# Mutating a minibinder against a bacterial Rrf2 family transcriptional regulator

Target sequence: MQLHNTTQYAIRILSYLTQQEGDSVNYLLSAKEIAERLEIPYKFLTKIMGELTKAGFVTSIRGREGGYELKKSASEIKISDILDVFNDPLHEEQCILGIGFCNKVNKCALHDQWMQPKTLIEQMFKETTLEQIANQGTKV

Starting binder sequence: NLPYSEDEIRAAWDEVAREDPDLAPDAQYVRDMLELFRFFLRKHPEEVRGRTAREAMRAFLRWFDA

Computed backbone of the complex, before any changes:
């Protein structure tokens, strides 16, 4: 089970912005600086950043030396909110064994044993904030 | 959920990458581009209505380069 690459990039970008807010007098980071630091191809980063801006997570500042900063507090951004921007649902009727659709009526051999771990993962994403993940790890 | 099969997406990519080798510098970049294309298809359904996977791939690349 793996998040889409676009979601992975988005989480890394937002975590980096959160870390830089805590560290610095200068909060404006250019797309070029972010792309270089995170080793994300520049054009990828600008498209991901465009979606984060549209969703209200970041603000793009125009002009000479324009840049990006968080628009929402990192404590208000849940991981599930980021998943929703990129249409990366962890659910749900997909079989953990890869046999096709799996629900109460059409169960695979692990369906019932999978439901509790799946619920815990979903709850973790709904409860975990960007602030928490940015502060717990150093890698982005 | 996507309007094209994975085989159609890959065939469309292979055709465009053959025309422009700079699109395929390594396998990780190609995987990232195809995932971004799948995201584009989900977010921009107007760009795919009535189009082949090849035409949608060209629209995606114009969007990506803009």

All structures and mutation effects described here come from computational prediction, not from measurement.

## Step 1: E35A/R42S/F64S

In the starting binder, E35 and R42 hydrogen-bond to target H4, while F64 rests against target K43 and F44. Shortening all three with E35A/R42S/F64S is predicted to impair binding, and the starting design stays. The variant cannot be placed reliably on the target, so the loss cannot be traced to a particular contact.

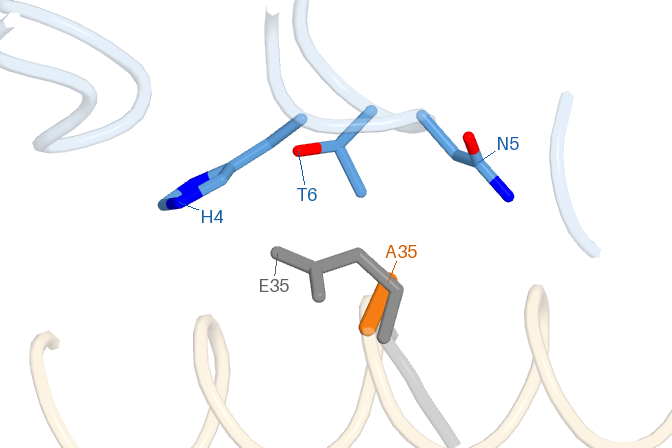
E35A near target H4, N5 and T6, with the old side chain gray, the new one orange and target residues blue. Only one of the repeated predictions is pictured each time, with dashes for its possible hydrogen bonds; a bond that most other predictions lack is treated as absent in the text.

## Step 2: D32R/E35Q/K43R

D32R/E35Q/K43R alters binder helix 2, where D32 hydrogen-bonds to target N5 and Y9, E35 to target H4, and K43 to the backbone of target V85. The variant underperforms in silico and is dropped. Its binding mode is uncertain; removing the acidic groups may disrupt polar pairing, but no mutation is isolated.

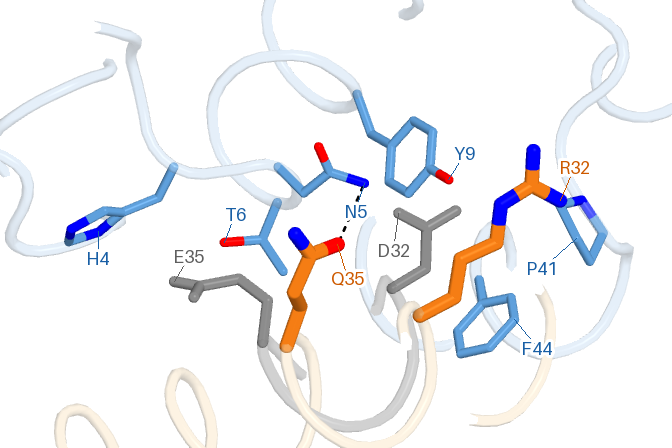
D32R and E35Q with target H4, N5, Y9 and F44.

## Step 3: R31Q

R31Q removes the charge from a helix 2 residue that only grazes target N5. The ranking is essentially unchanged, and the mutation is not kept. Glutamine is equally peripheral, and binder K43 loses its hydrogen bond to target V85 at no apparent cost.

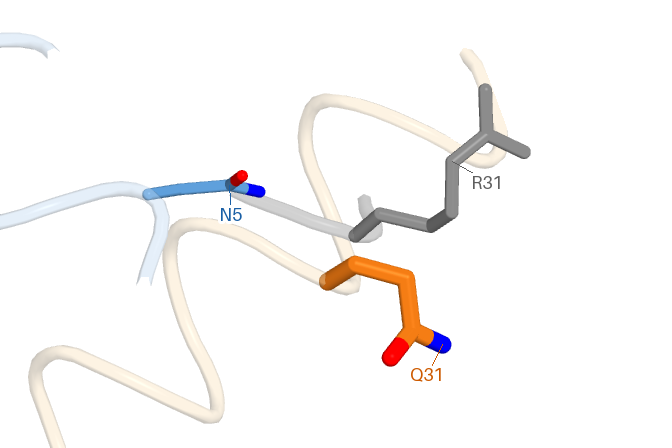
R31Q beside target N5.

## Step 4: L36F/R42V/D65I

Binder L36 lies against target F44, R42 contacts target H4 and N87, and D65 forms a salt bridge with target K43. L36F/R42V/D65I is predicted to be harmless but no improvement, and is set aside. F36 reaches target T6, F44, K47 and I48, whereas V42 loses the H4 hydrogen bond and I65 holds target K43 only through its backbone. Gains and losses may cancel.

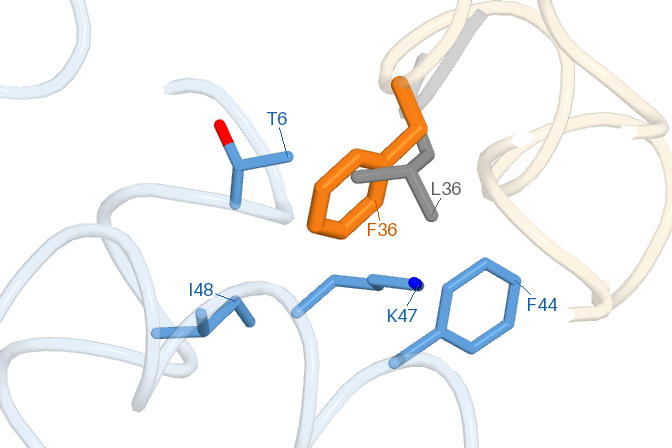
L36F among target T6, F44, K47 and I48.

## Step 5: L36F

Here L36F alone replaces the leucine touching target F44. The modelled interface improves, making this the best design so far. The ring contacts target T6, Y9, F44 and I48, probably filling a largely nonpolar patch that leucine covers incompletely. By implication, R42V and D65I together offset this benefit in step 4.

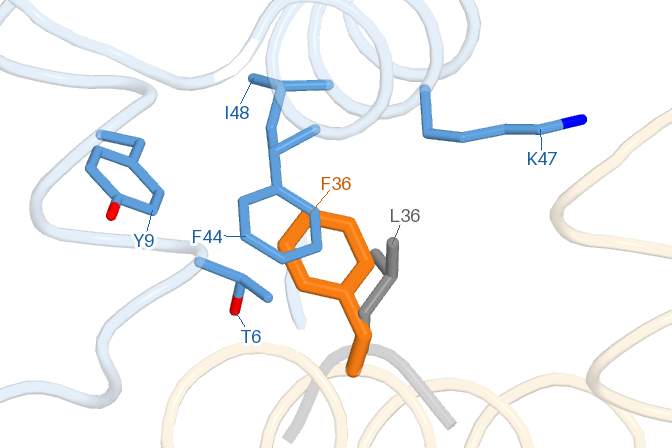
L36F with target T6, Y9, F44, K47 and I48.

## Step 6: R31Q

R31Q is now made in the F36 design, whose R31 still brushes target N5. The predicted effect is neutral, so arginine stays. Glutamine makes the same marginal contact, suggesting that neither side chain contributes much.

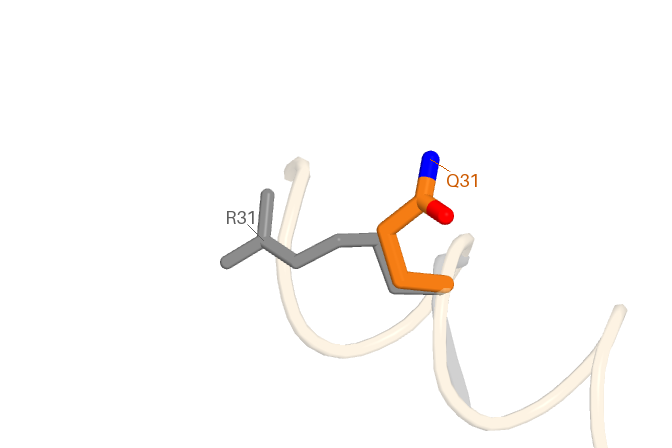
R31Q, with no target residue near enough to draw.

## Step 7: N1Q/D26Y/R31Q

N1Q/D26Y/R31Q changes two binder loop residues with no stable target contact, along with R31 at the edge of target N5. The combination outperforms the best design so far in silico, and all three mutations are carried forward. Y26 now lies against target F44, while Q1 and Q31 make no lasting contact. Added aromatic packing is the likeliest explanation, although D26Y is not tested alone.

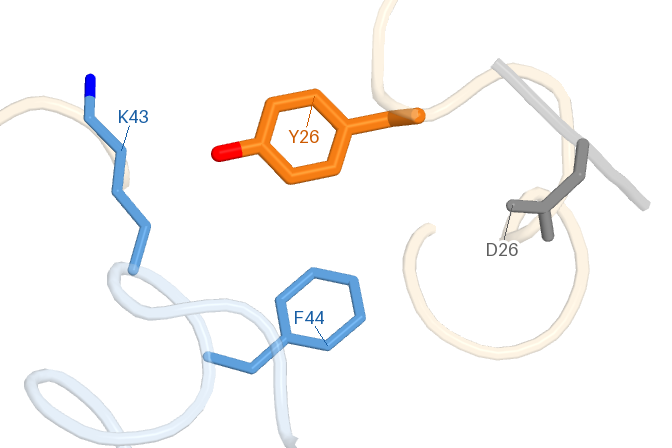
D26Y near target K43 and F44, with the old binder superimposed on the new pose.

## Step 8: A66G

A66G removes the methyl group from the binder's last residue, which lightly touches target K47. The variant ranks about the same and is not retained. Glycine likewise skims K47, and a new contact between binder Q1 and target F101 brings no evident benefit.

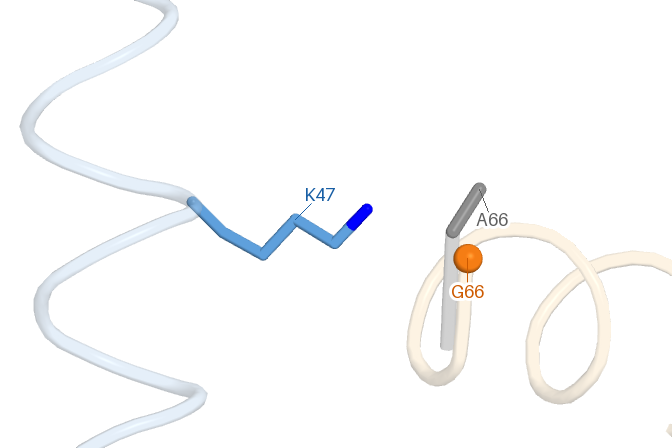
A66G beside target K47.

## Step 9: F36Q

F36Q puts a polar amide in place of the binder ring that contacts target T6, F44 and I48. The modelled interface deteriorates sharply, and F36 stays. Q36 hydrogen-bonds to T6 and still touches F44, but loses I48. Binder Y26 also leaves target F44, and binder E35 trades its bond to target H4 for backbone bonds to N5 and T6. The new hydrogen bonds apparently cannot replace nonpolar packing.

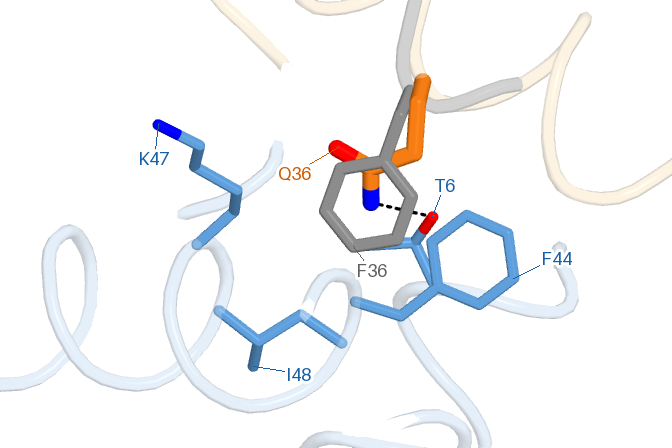
F36Q among target T6, F44, K47 and I48.

## Step 10: F39L

Binder F39, a helical turn beyond F36, rests on target E51 and F86. F39L is predicted to improve binding and is adopted. Leucine keeps the F86 contact, while binder F36 gains target K47 and binder K43 hydrogen-bonds to the backbone of target V85. A side chain less bulky than the rigid ring may let helix 2 settle more favorably.

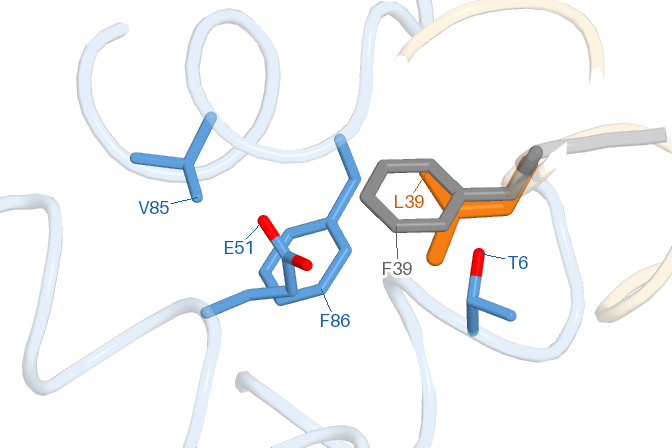
F39L with target T6, E51, V85 and F86.

## Step 11: E15R/R54Y/A66Q

E15R/R54Y/A66Q affects binder E15 in helix 1 and R54 in helix 3, neither in steady contact with the target, and A66, which grazes target K47. The ranking hardly moves, and the set is dropped. The new residues are just as uninvolved, which probably explains the neutral result.

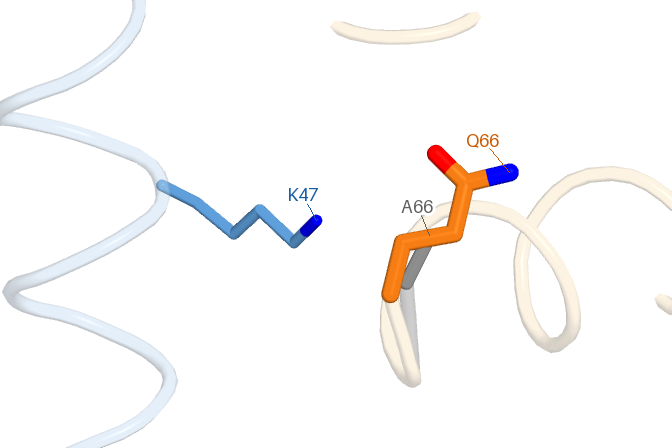
A66Q beside target K47.

## Step 12: D32M/L39F/D65M

Binder D32 hydrogen-bonds to target N5 and Y9, L39 touches target F86, and D65 pairs with target K43. D32M/L39F/D65M ranks worse and is discarded. M32 still contacts target Y9 and F44 but lacks the hydrogen bonds, M65 loses the salt bridge, and F39 again meets target E51 and F86. Because L39F reverses a helpful mutation, the methionines cannot be assigned a separate cost.

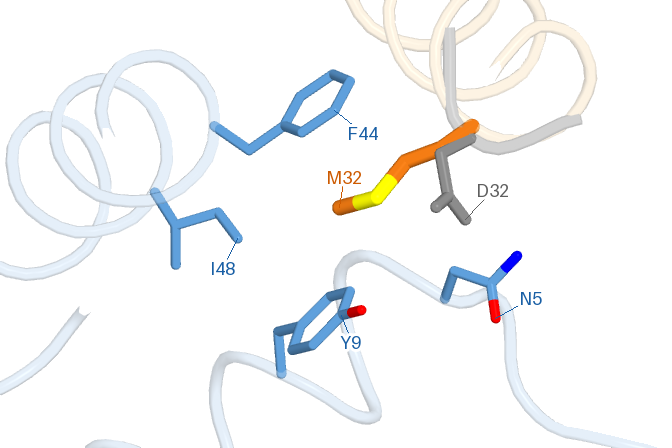
D32M with target N5, Y9, F44 and I48.

## Step 13: Y26T/Q31F/E35D

Before Y26T/Q31F/E35D, binder Y26 lies against target K43 and F44, Q31 brushes target N5, and E35 hydrogen-bonds to target H4. The set is predicted to be very harmful and is rejected. T26 loses steady contact, F31 stays marginal, and the shorter D35 bonds to N5 instead of H4. Lost tyrosine packing and the shortened acid are both plausible causes; a new salt bridge from binder R42 to target E92 does not compensate.

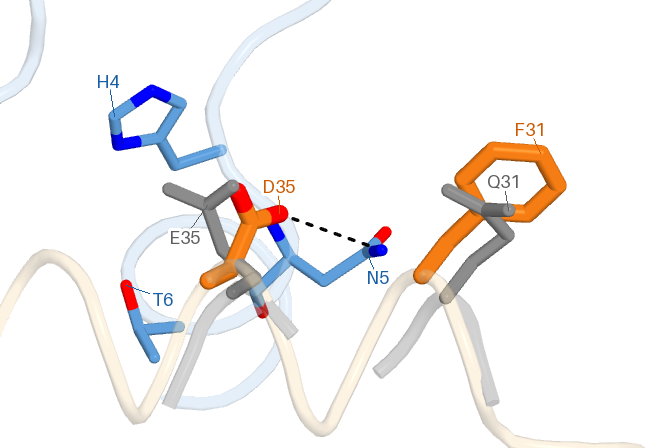
E35D and Q31F near target H4, N5 and T6.

## Step 14: V30T

V30T swaps a methyl for a hydroxyl at a helix 2 position with no stable target contact. The variant ranks far worse, so valine remains. T30 does not engage the target either, but binder Y26 loses target F44, and binder Y29 loses target P41 and F44. Valine may support the neighboring loop through nonpolar packing within the binder, holding both tyrosines in place.

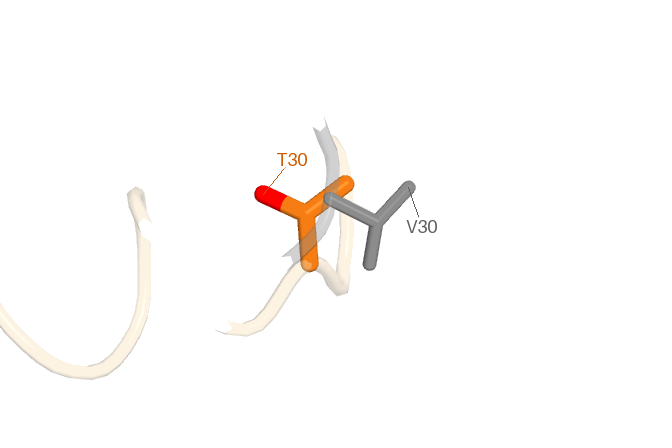
V30T, with no target residue within drawing distance.

## Step 15: E15R

E15R alone reverses a charge on binder helix 1, at a site without steady target contact. It is predicted to be harmless, but offers no gain and is not kept. Arginine also stays off the interface, consistent with step 11.

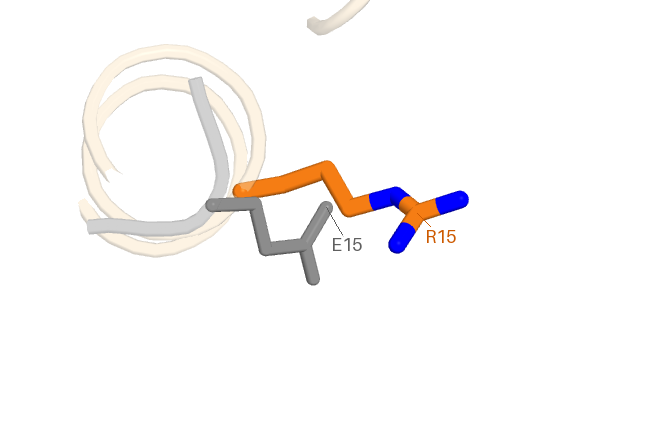
E15R, with no target residue close enough to show.

## Step 16: L39M

L39M places a longer, unbranched side chain where binder leucine touches target F86. The two designs rank about equally, and leucine is retained. Methionine reaches target T6 and E51 as well as F86. The position seems to prefer an aliphatic side chain to phenylalanine, with little reward for extra reach.

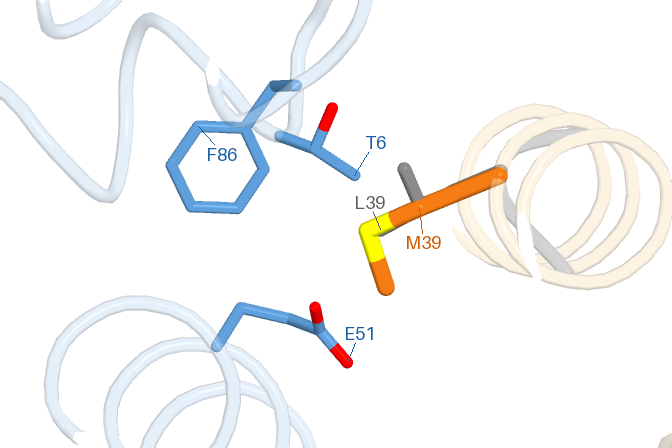
L39M with target T6, E51 and F86.

## Step 17: K43R/T52S/A66Q

Binder K43 forms a salt bridge with target E51 and a hydrogen bond to the backbone of target V85; binder loop residue T52 has no stable contact, and A66 skims target K47. K43R/T52S/A66Q is predicted to be helpful and becomes the best design so far. R43 keeps lysine's interactions, lies against E51 and adds a hydrogen bond to target N87, while binder E35 gains bonds to target N5 and T6. S52 and Q66 remain peripheral. Arginine's broad guanidinium group, able to bridge several acceptors, is the probable contributor, though it is not isolated.

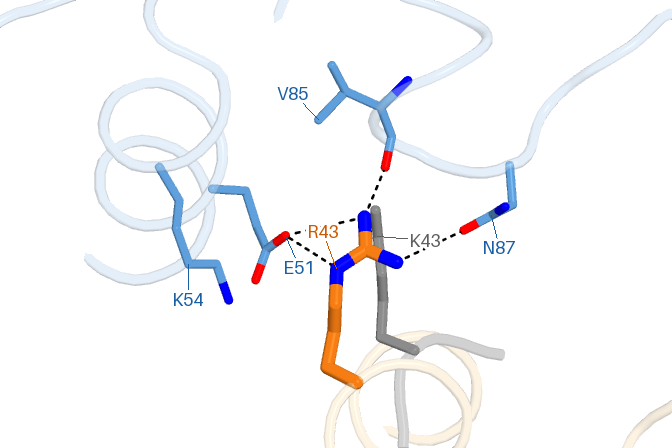
Binder K43R with target E51, K54, V85 and N87.

## Step 18: F64E

F64E introduces an acid in helix 3, where the binder's ring lies against target K43, F44 and K47. It is predicted to impair binding severely and is rejected. Despite the nearby lysines, E64 finds no steady partner. The binder shifts, losing the D65 salt bridge and the packing of R42 against target N87 and W63 against target K47. New contacts from binder Y26 and F60 do not make up the loss. The ring probably serves to cover F44 and the lysines' hydrocarbon stems.

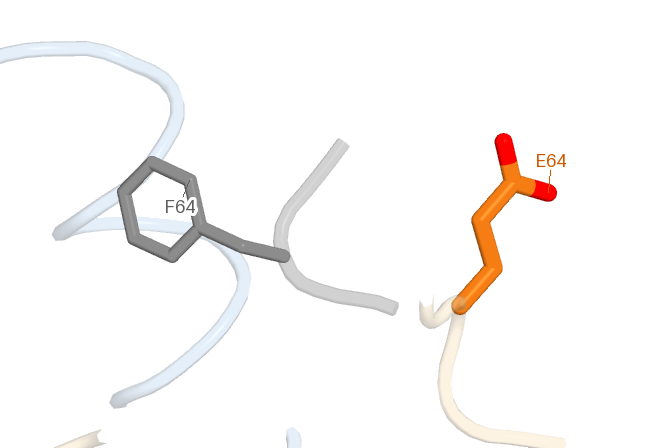
F64E, with the old binder superimposed on the new pose and no target residue near enough to draw.

## Step 19: F36L

F36L restores the original leucine where binder F36 contacts target T6, F44, K47 and I48. The reversion underperforms in silico and is not kept. Leucine fails to reach I48, and binder F64 loses target K47, supporting the inference that this site is better filled by the larger ring.

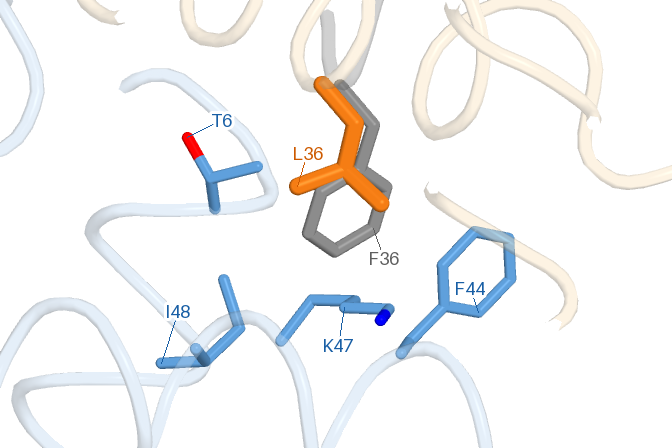
F36L among target T6, F44, K47 and I48.

## The final design and what the target favors

The best design overall comes from step 17 and carries N1Q/D26Y/R31Q/L36F/F39L/K43R/T52S/A66Q. It ranks far better than the start, and its interface is predicted with confidence.

Final binder sequence: QLPYSEDEIRAAWDEVAREDPDLAPYAQYVQDMLEFFRLFLRRHPEEVRGRSAREAMRAFLRWFDQ

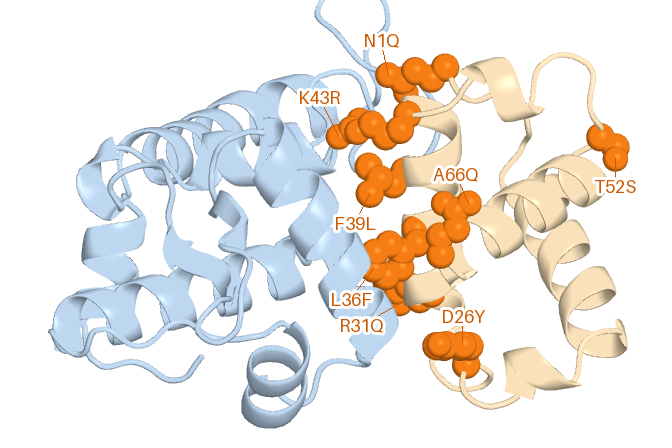
The final complex, with the target pale blue, the binder pale orange and side chains that differ from the start as orange spheres.

The predictions favor a nonpolar, mostly aromatic cluster around target F44, built from binder Y26, Y29, M33, F36 and F64. Phenylalanine is the best residue tried at binder position 36, where it reaches target I48, whereas position 39 does better with leucine or methionine against target F86. Binder V30 appears to support the cluster indirectly.

Around this core, the favored design places acids at binder positions 32 and 35, facing target H4, N5, T6 and Y9, and at 65, facing target K43. Binder R42 and R43 meet target N87, with R43 also engaging target E51 and V85. These polar preferences are less certain because they rest on combined mutations.

The predictions argue most strongly against polar replacements for binder V30, F36 and F64, even when the new residue offers a hydrogen bond or a complementary charge. Little is expected from changing the outlying binder positions 15, 31, 54 and 66.